Nanobody design against PhnB

The target is the PhnB protein from Actinomycetota, possibly a single domain of it, and the binder is a 114-residue nanobody.

Target sequence: MSIDTTTHVNLRGDARAALEFYRSVFGGDLVAVTYADAHAAQRPEEADQIMWGQVTSPDGFRIMAYDVPSSRPWSRGDSPYFVSVRGADADEVSGYWKRLSADDRSTVVVDLAPSGWAPLYGMVTDPFGVTWVLDVAVTR

Starting nanobody: DVQLQESGGGLVQAGGSLRLSCAASGSIDSMFLIGWWRQAPGKEREFVARIIRSSDIKLADSVKGRFTISIDSAENTLALQMNRLKPEDTAVYYCFAVYNGKYWGQGTQVTVSS

Modelled complex:
């Protein structure tokens, strides 16, 4: 047996929009389970919020998200991590970059460009507060 | 791509029992959620019971104490044991699962006569 890891984005009401955004960037399948779907809503106004959701692409991308219920404290906070998307194909990586950075609410931290050790490298913070590093793997 | 097939429905007298089964094409233990919803004629589909991540069980208030939900991992089936059935339990019962998508079975009819 092997283990598998994935980023799980914790939001407060924005998880559906985040999952739809990530599907628009990376493609693939989206599943979203509301608190109503699971019969687990604590308040009627939270019934349509996401208890668990996931985007998976055929290219190996996977992300999860959920909405923290109002009964628990939540803050977007500052994260000590980035999510890295590393590919071998510059056109593919550039495509993800363009879709991640096209939203007016995204903040480009480092423009996608050639660097001294990688054919392409860039950093962008998306509308939901997740910071992405995209690069192309160095070939030997 | 998960296929769900319910069985065990039928006609039963009030106070009687039925056991529903749902067979799945994928491993039930791998599913985020699996459970039972029901729909009576002219009504919206309503929650009956579900299990999240094979361990977190919830039943609707109207069936607590009468219905039991369980997974048989060896047979890869979901079960609903229905005891002390009432005419208001009459409905089509649907198996529902969440894995890489949301999947519904075709349903099995339960009819409880007075």
């Amino acid at each position: 047996m092997s283990i598998d890891t994935t980023t799980h984005v914790n939001l407060r009401g924005d998880a559906r929009a985040a999952l739809e955004f990530y599907r628009s960037v990376f493609g693939g399948d989206l599943v979203a389970v509301t608190y109503a779907d699971a019969h687990a809503a604590q308040r009627p106004e939270e019934a349509d919020q996401i208890m668990w959701g996931q985007v998976t692409s055929p290219d190996g991308f996977r992300i999860m998200a959920y909405d923290v219920p109002s009964s628990r404290p939540w803050s977007r906070g500052d994260s000590p991590y980035f999510v890295s998307v590393r590919g071998a194909d510059a056109d593919e990586v550039s495509g993800y970059w363009k879709r991640l950075s096209a939203d007016d609410r995204s903040t480009v931290v480092v423009d996608l460009a050639p660097s001294g050790w990688a054919p392409l490298y860039g950093m962008v913070t998306d509308p939901f507060g997740v910071t992405w590093v995209l690069d192309v793997a160095v070939t030997r | 791509d998960v296929q769900l097939q319910e069985s065990g429905g039928g006609l039963v007298q009030a106070g009687g029992s039925l056991r529903l089964s749902c067979a799945a094409s994928g491993s039930i233990d791998s599913m985020f959620l699996i459970g039972w919803w029901r729909q009576a004629p002219g009504k919206e589909r309503e929650f009956v019971a579900r299990i999240i991540r094979s361990s977190d069980i919830k039943l609707a208030d109207s069936v607590k104490g009468r219905f039991t939900i369980s997974i048989d991992s060896a047979e890869n089936t979901l079960a609903l044991q229905m005891n002390r059935l009432k005419p208001e339990d009459t409905a089509v019962y649907y198996c529902f699962a969440v894995y890489n998508g949301k999947y519904w079975g075709q349903g099995t009819q339960v009819t409880v006569s007075s």

The target site combines strand residues D29 to T34, M51, W52 and M64 with helical D37 and A38 and loop residue H39. Numbering runs sequentially along each chain, without an antibody scheme. All structures and outcomes here are computed predictions, untested by experiment.

At the start, the binder's F32, I52 and V98 cover a hydrophobic patch formed by target V33, M51 and W52. Binder L33, F47, R50 and K58 gather around target A38 and H39, while binder K102 forms a salt bridge with target D37 and a hydrogen bond to the backbone of A32.

Step 1 changes the binder's L to I at position 33 in CDR1 and N to F at position 100 in CDR3. L33 rests on target A38, and N100 grazes target V31. The result is a poorer predicted binder and is set aside. I33 reaches target M51 as well as A38, and F100 brushes target Q54, but binder I52 and V98 lose their packing on M51 and W52, respectively. Those losses may outweigh the gain.

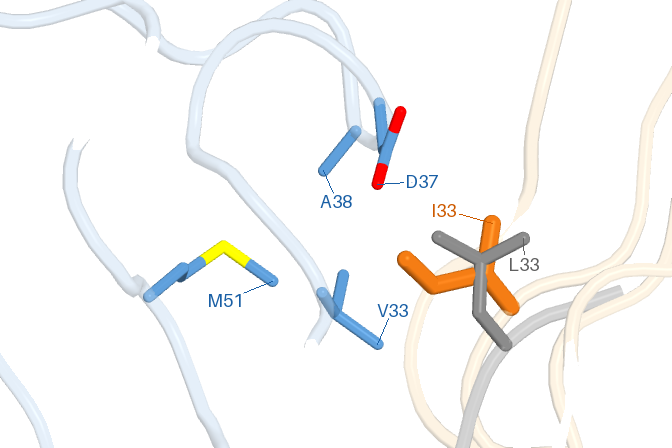
L to I at position 33 beside target A38 and M51, with the old side chain gray, the new one orange and target residues blue. Only one of the repeated predictions is pictured each time, with dashes for its possible hydrogen bonds; a bond that most other predictions lack is treated as absent in the text.

Step 2 changes I to V at position 52 and K to I at position 58, both in CDR2, and N to T at position 100. I52 lies against target M51, K58 against H39 with a hydrogen bond to its backbone, and N100 near V31. This is about as good a predicted binder as the starting design, which stays. The new residues make only faint contacts and binder V98 comes away from target W52, so the contacts do not explain the tie.

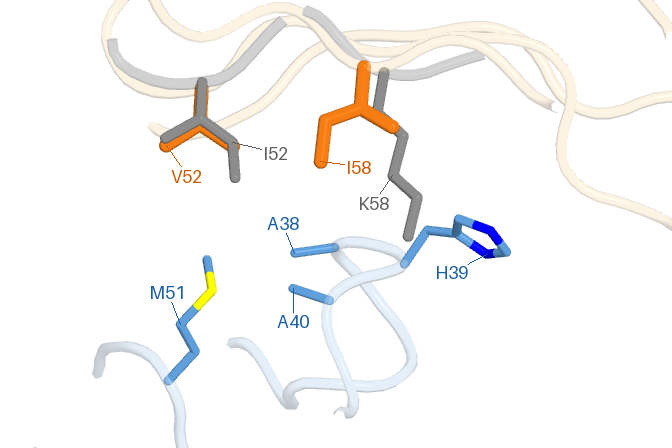
I to V at position 52 and K to I at position 58, near target H39 and M51.

Step 3 changes R to Y at position 50 in CDR2, K to Y at position 58 and F to Y at position 96 in CDR3. R50 and K58 hydrogen-bond to the target backbone at A38 and H39, and F96 skims D37. A far poorer predicted binder results, with no reliable placement on the target. Losing both hydrogen bonds could be responsible, though the edits cannot be separated.

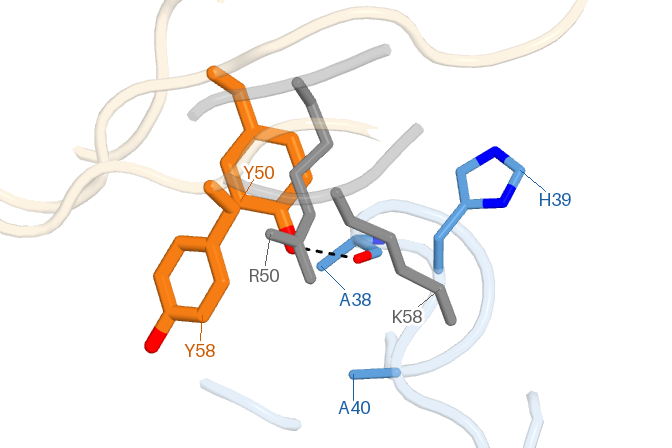
R to Y at position 50 and K to Y at position 58, near target A38 and H39.

Step 4 changes R to K at position 50 and I to L at position 52, whose residues meet the target's A38 backbone and M51. The variant is a much poorer predicted binder, and its pose is uncertain. Lysine keeps the charge but may lack arginine's reach and bonding geometry; leucine's different branching could also matter.

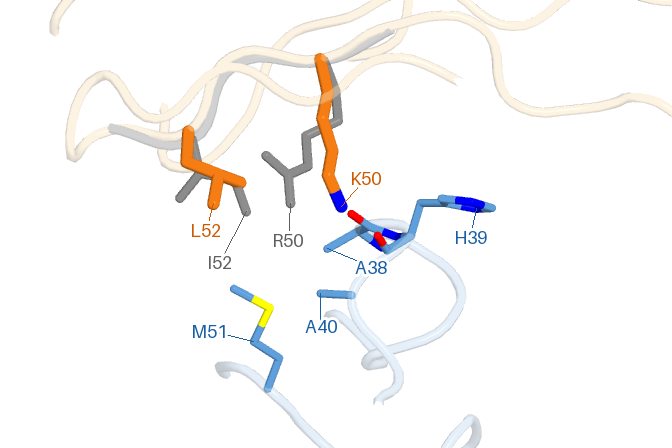
R to K at position 50 and I to L at position 52, laid onto the earlier pose by target A38 and M51.

Step 5 changes K to Q at position 58, the residue bonded to target H39, and Y to D at position 99 in CDR3, which lightly touches target V31 and W52. The pair gives a better predicted binder and becomes the running best. Q58 only grazes H39, and D99 keeps the same faint contacts, leaving the gain unexplained.

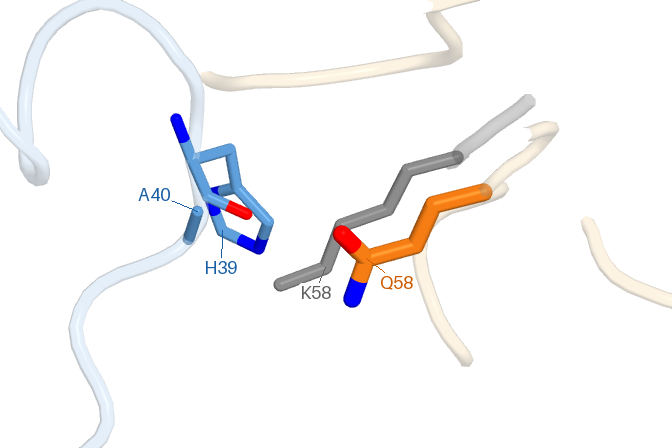
K to Q at position 58 beside target H39 and A40.

Step 6 changes V to A at position 98, D to S at position 99 and N to T at position 100. V98 sits against target V33 and W52, D99 brushes V31 and W52, and N100 brushes V31. This is a better predicted binder, and all three edits carry forward. The new residues touch the target strands only lightly, with T100 extending to D29 and L30. Smaller side chains may let CDR3 settle more easily, but no single edit can be credited.

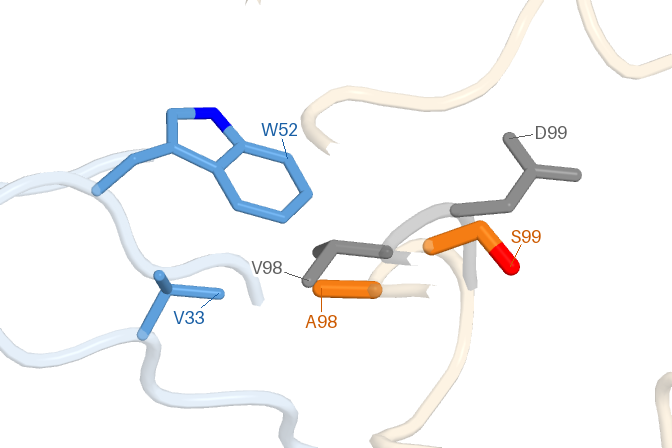
V to A at position 98 and D to S at position 99, near target V33 and W52.

Step 7 changes F to G at position 32 in CDR1, where the ring now covers target V33, M51 and W52. The glycine variant is a better predicted binder and takes over as the running best. G32 makes little contact and binder K102 loses its hydrogen bond to target A32, but binder L33 gains target V33 and D37, and binder R53 gains W52. The ring probably kept these residues from seating against the target.

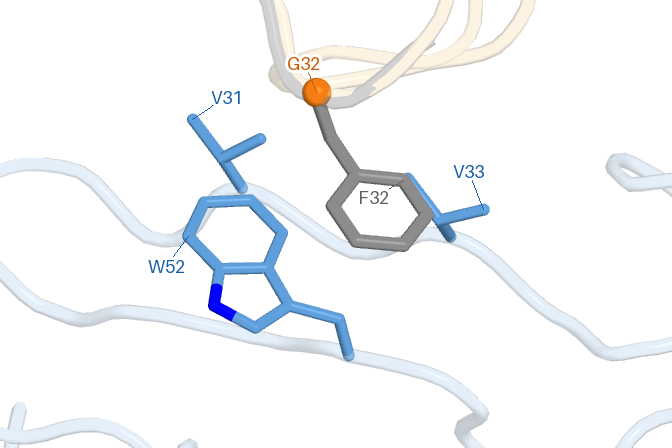
F to G at position 32 near target V31, V33 and W52, with the old binder laid onto the new pose.

Step 8 changes Q to T at position 58, where glutamine skims target A38 and H39. It is a comparable predicted binder, and Q58 stays. T58 has no lasting target contact, suggesting that those light touches contribute little.

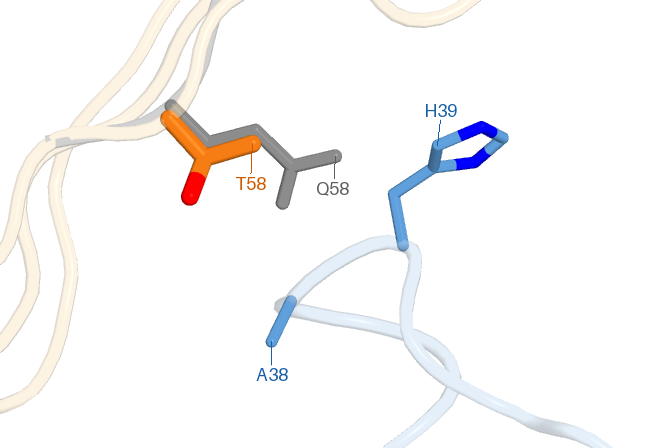
Q to T at position 58 beside target A38 and H39.

Step 9 changes Q to M at position 58, again at the edge of target A38 and H39. The variant is neither a better nor a poorer predicted binder, so the running best stands. Methionine grazes the same pair, which suggests that polarity matters little here.

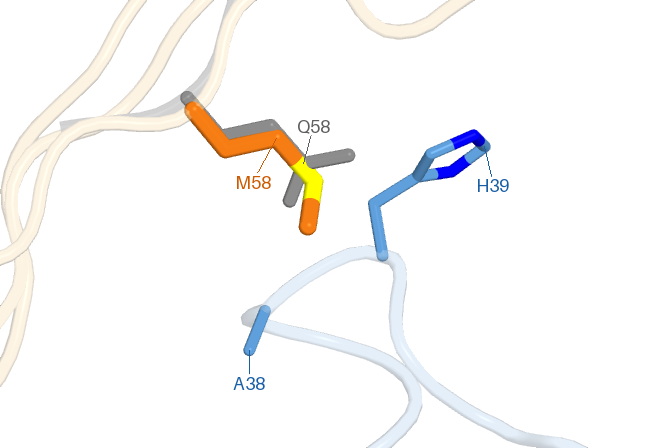
Q to M at position 58 beside target A38 and H39.

Step 10 changes I to Y at position 52 and R to Y at position 53 in CDR2. I52 contacts target M51, and R53 lies along target W52 and M64. Together they make a poorer predicted binder. Y52 spreads over target V33, M51 and W52, while Y53 keeps W52 but loses M64. The extra aromatic packing apparently does not replace what the original pair provides.

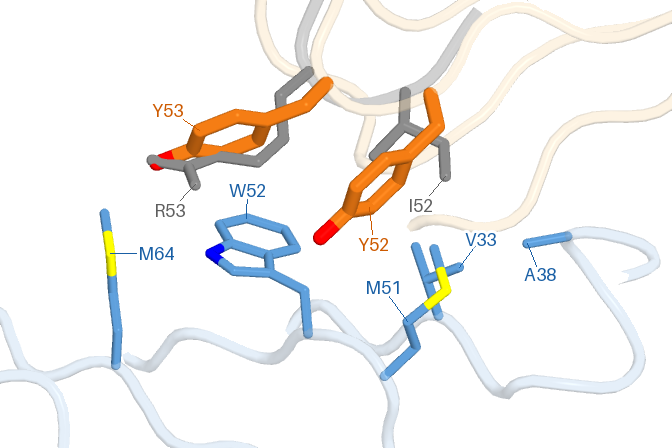
I to Y at position 52 and R to Y at position 53, near target M51, W52 and M64.

Step 11 changes G to F at position 32, L to F at position 33 and R to M at position 53. G32 is just within reach of target V31, V33 and W52; L33 presses on V33, D37 and A38; R53 meets W52 and M64. The design is a far poorer predicted binder, and its pose shifts. F32 finds target M51 and W52, F33 keeps only A38, and M53 makes no stable contact. Binder K102 regains its bond to target A32, but two contacts of the running best disappear: binder A98 against D37, and a bond between the backbones of binder S99 and A32. Added bulk in CDR1 may force the shift.

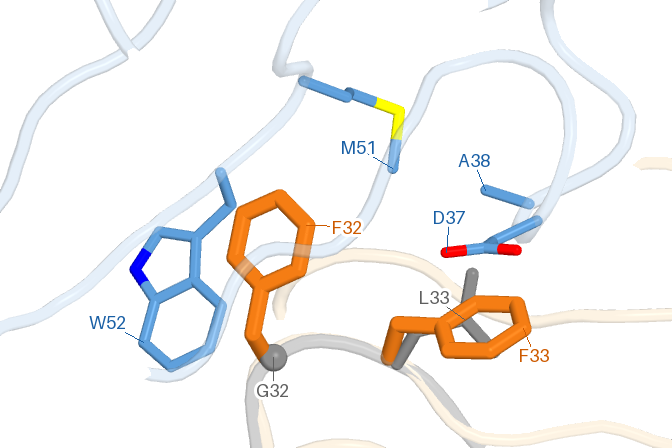
G to F at position 32 and L to F at position 33 near target A38, M51 and W52, with the old binder laid onto the new pose.

Step 12 changes R to S at position 53, the residue lying on target W52 and M64. This single edit yields a poorer predicted binder. Serine holds neither contact and is probably too short, whereas arginine offers a long chain and a flat, charged tip suited to a tryptophan ring.

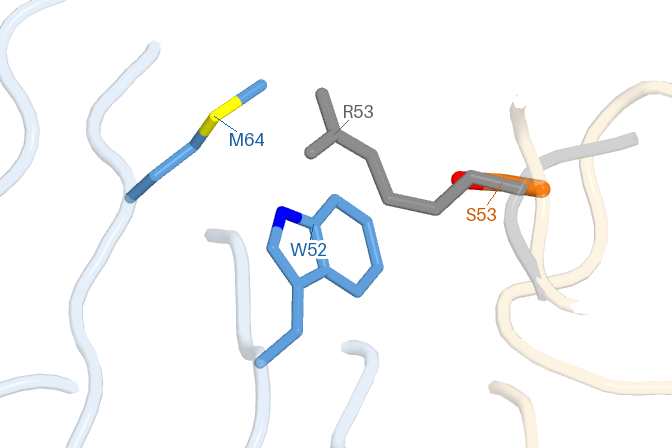
R to S at position 53 beside target W52 and M64.

Step 13 changes R to L at position 53 and A to K at position 98. R53 contacts target W52 and M64, and A98 abuts target D37. The outcome is a much poorer predicted binder. L53 keeps only W52. K98 packs against target A32, V33 and D37, hydrogen-bonds to the A32 backbone and forms a salt bridge with D37. However, binder F96 and K102 stop packing on D37, and S99 loses its backbone bond, so lysine seems to displace its neighbors. The edit at 53 may share the cost.

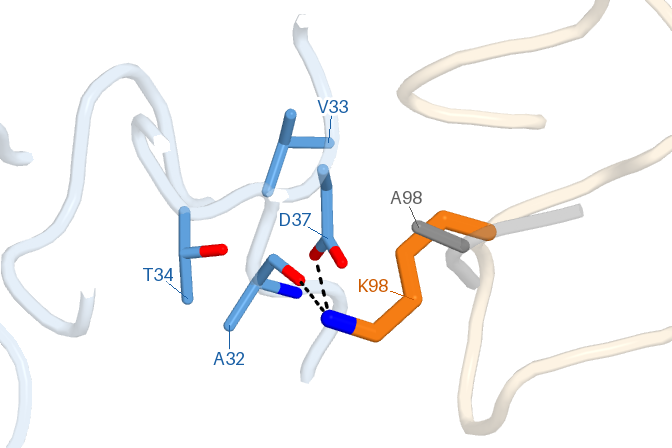
A to K at position 98 among target A32, V33 and D37.

Step 14 changes L to Y at position 33, where leucine nestles among target V33, D37 and A38. Tyrosine makes a far poorer predicted binder that cannot be placed with confidence. Its ring is likely too large for this space.

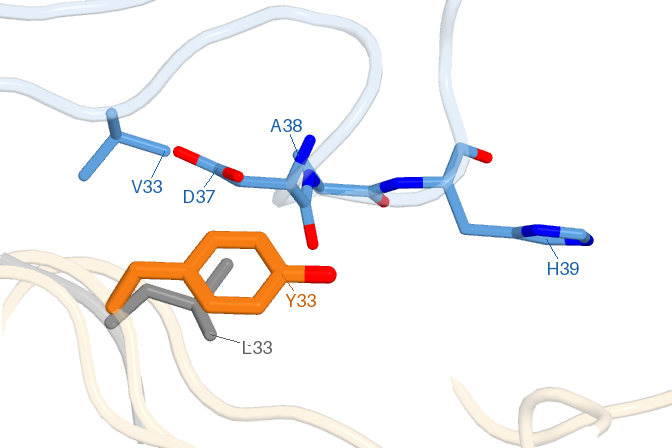
L to Y at position 33, laid onto the earlier pose by target V33, D37 and A38.

Step 15 changes S to R at position 30 in CDR1 and L to I at position 33. S30 grazes target V31, and L33 contacts V33, D37 and A38. This is a much poorer predicted binder, without a dependable pose. Isoleucine also appears in step 1, so its branching may fit badly, but neither step isolates it.

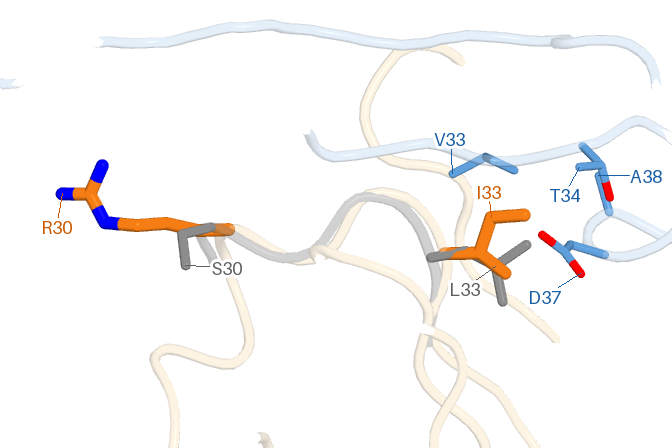
S to R at position 30 and L to I at position 33, laid onto the earlier pose by target V33, D37 and A38.

Step 16 changes G to W at position 32 and L to S at position 33. G32 skims target V31, V33 and W52, while L33 rests on V33, D37 and A38. A far poorer predicted binder follows, its placement unresolved. Tryptophan may crowd the strands while serine gives up leucine's packing.

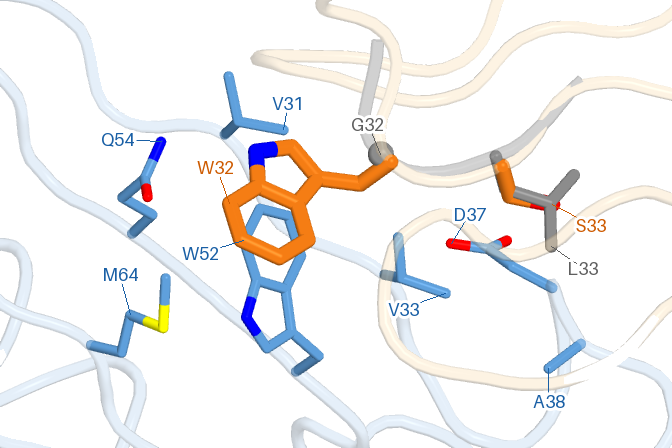
G to W at position 32 and L to S at position 33, laid onto the earlier pose by target V33, A38 and W52.

The best design overall comes from step 7 and is a far better predicted binder than the start, with a confidently modelled interface. It carries G32, Q58, A98, S99 and T100.

Final nanobody: DVQLQESGGGLVQAGGSLRLSCAASGSIDSMGLIGWWRQAPGKEREFVARIIRSSDIQLADSVKGRFTISIDSAENTLALQMNRLKPEDTAVYYCFAASTGKYWGQGTQVTVSS

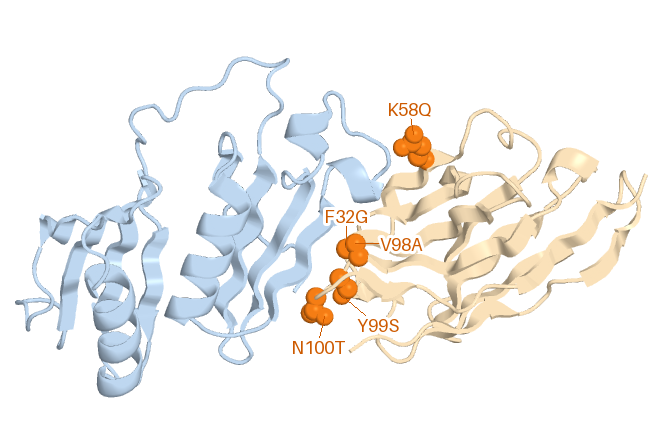
The final complex, with the target pale blue, the binder pale orange and side chains that differ from the start as orange spheres.

The predictions favor leucine at binder position 33 against target V33, D37 and A38, glycine beside it at 32, and arginine at 53 across target W52 and M64. Single edits support each choice. They also favor keeping binder R50 on the target's A38 backbone and an aliphatic residue such as I52 on M51, though that evidence comes from combined edits. Framework F47, never varied, rests on target H39.

In CDR3, the favored arrangement has small residues at 98 to 100, with the S99 backbone bonded to target A32, binder F96 and A98 against target D37, and K102 pairing with its charge. Binder position 58 accepts glutamine, threonine or methionine about equally. The predictions argue against aromatic bulk at 32 or 33, replacing R50 or R53, and adding contacts that displace existing ones.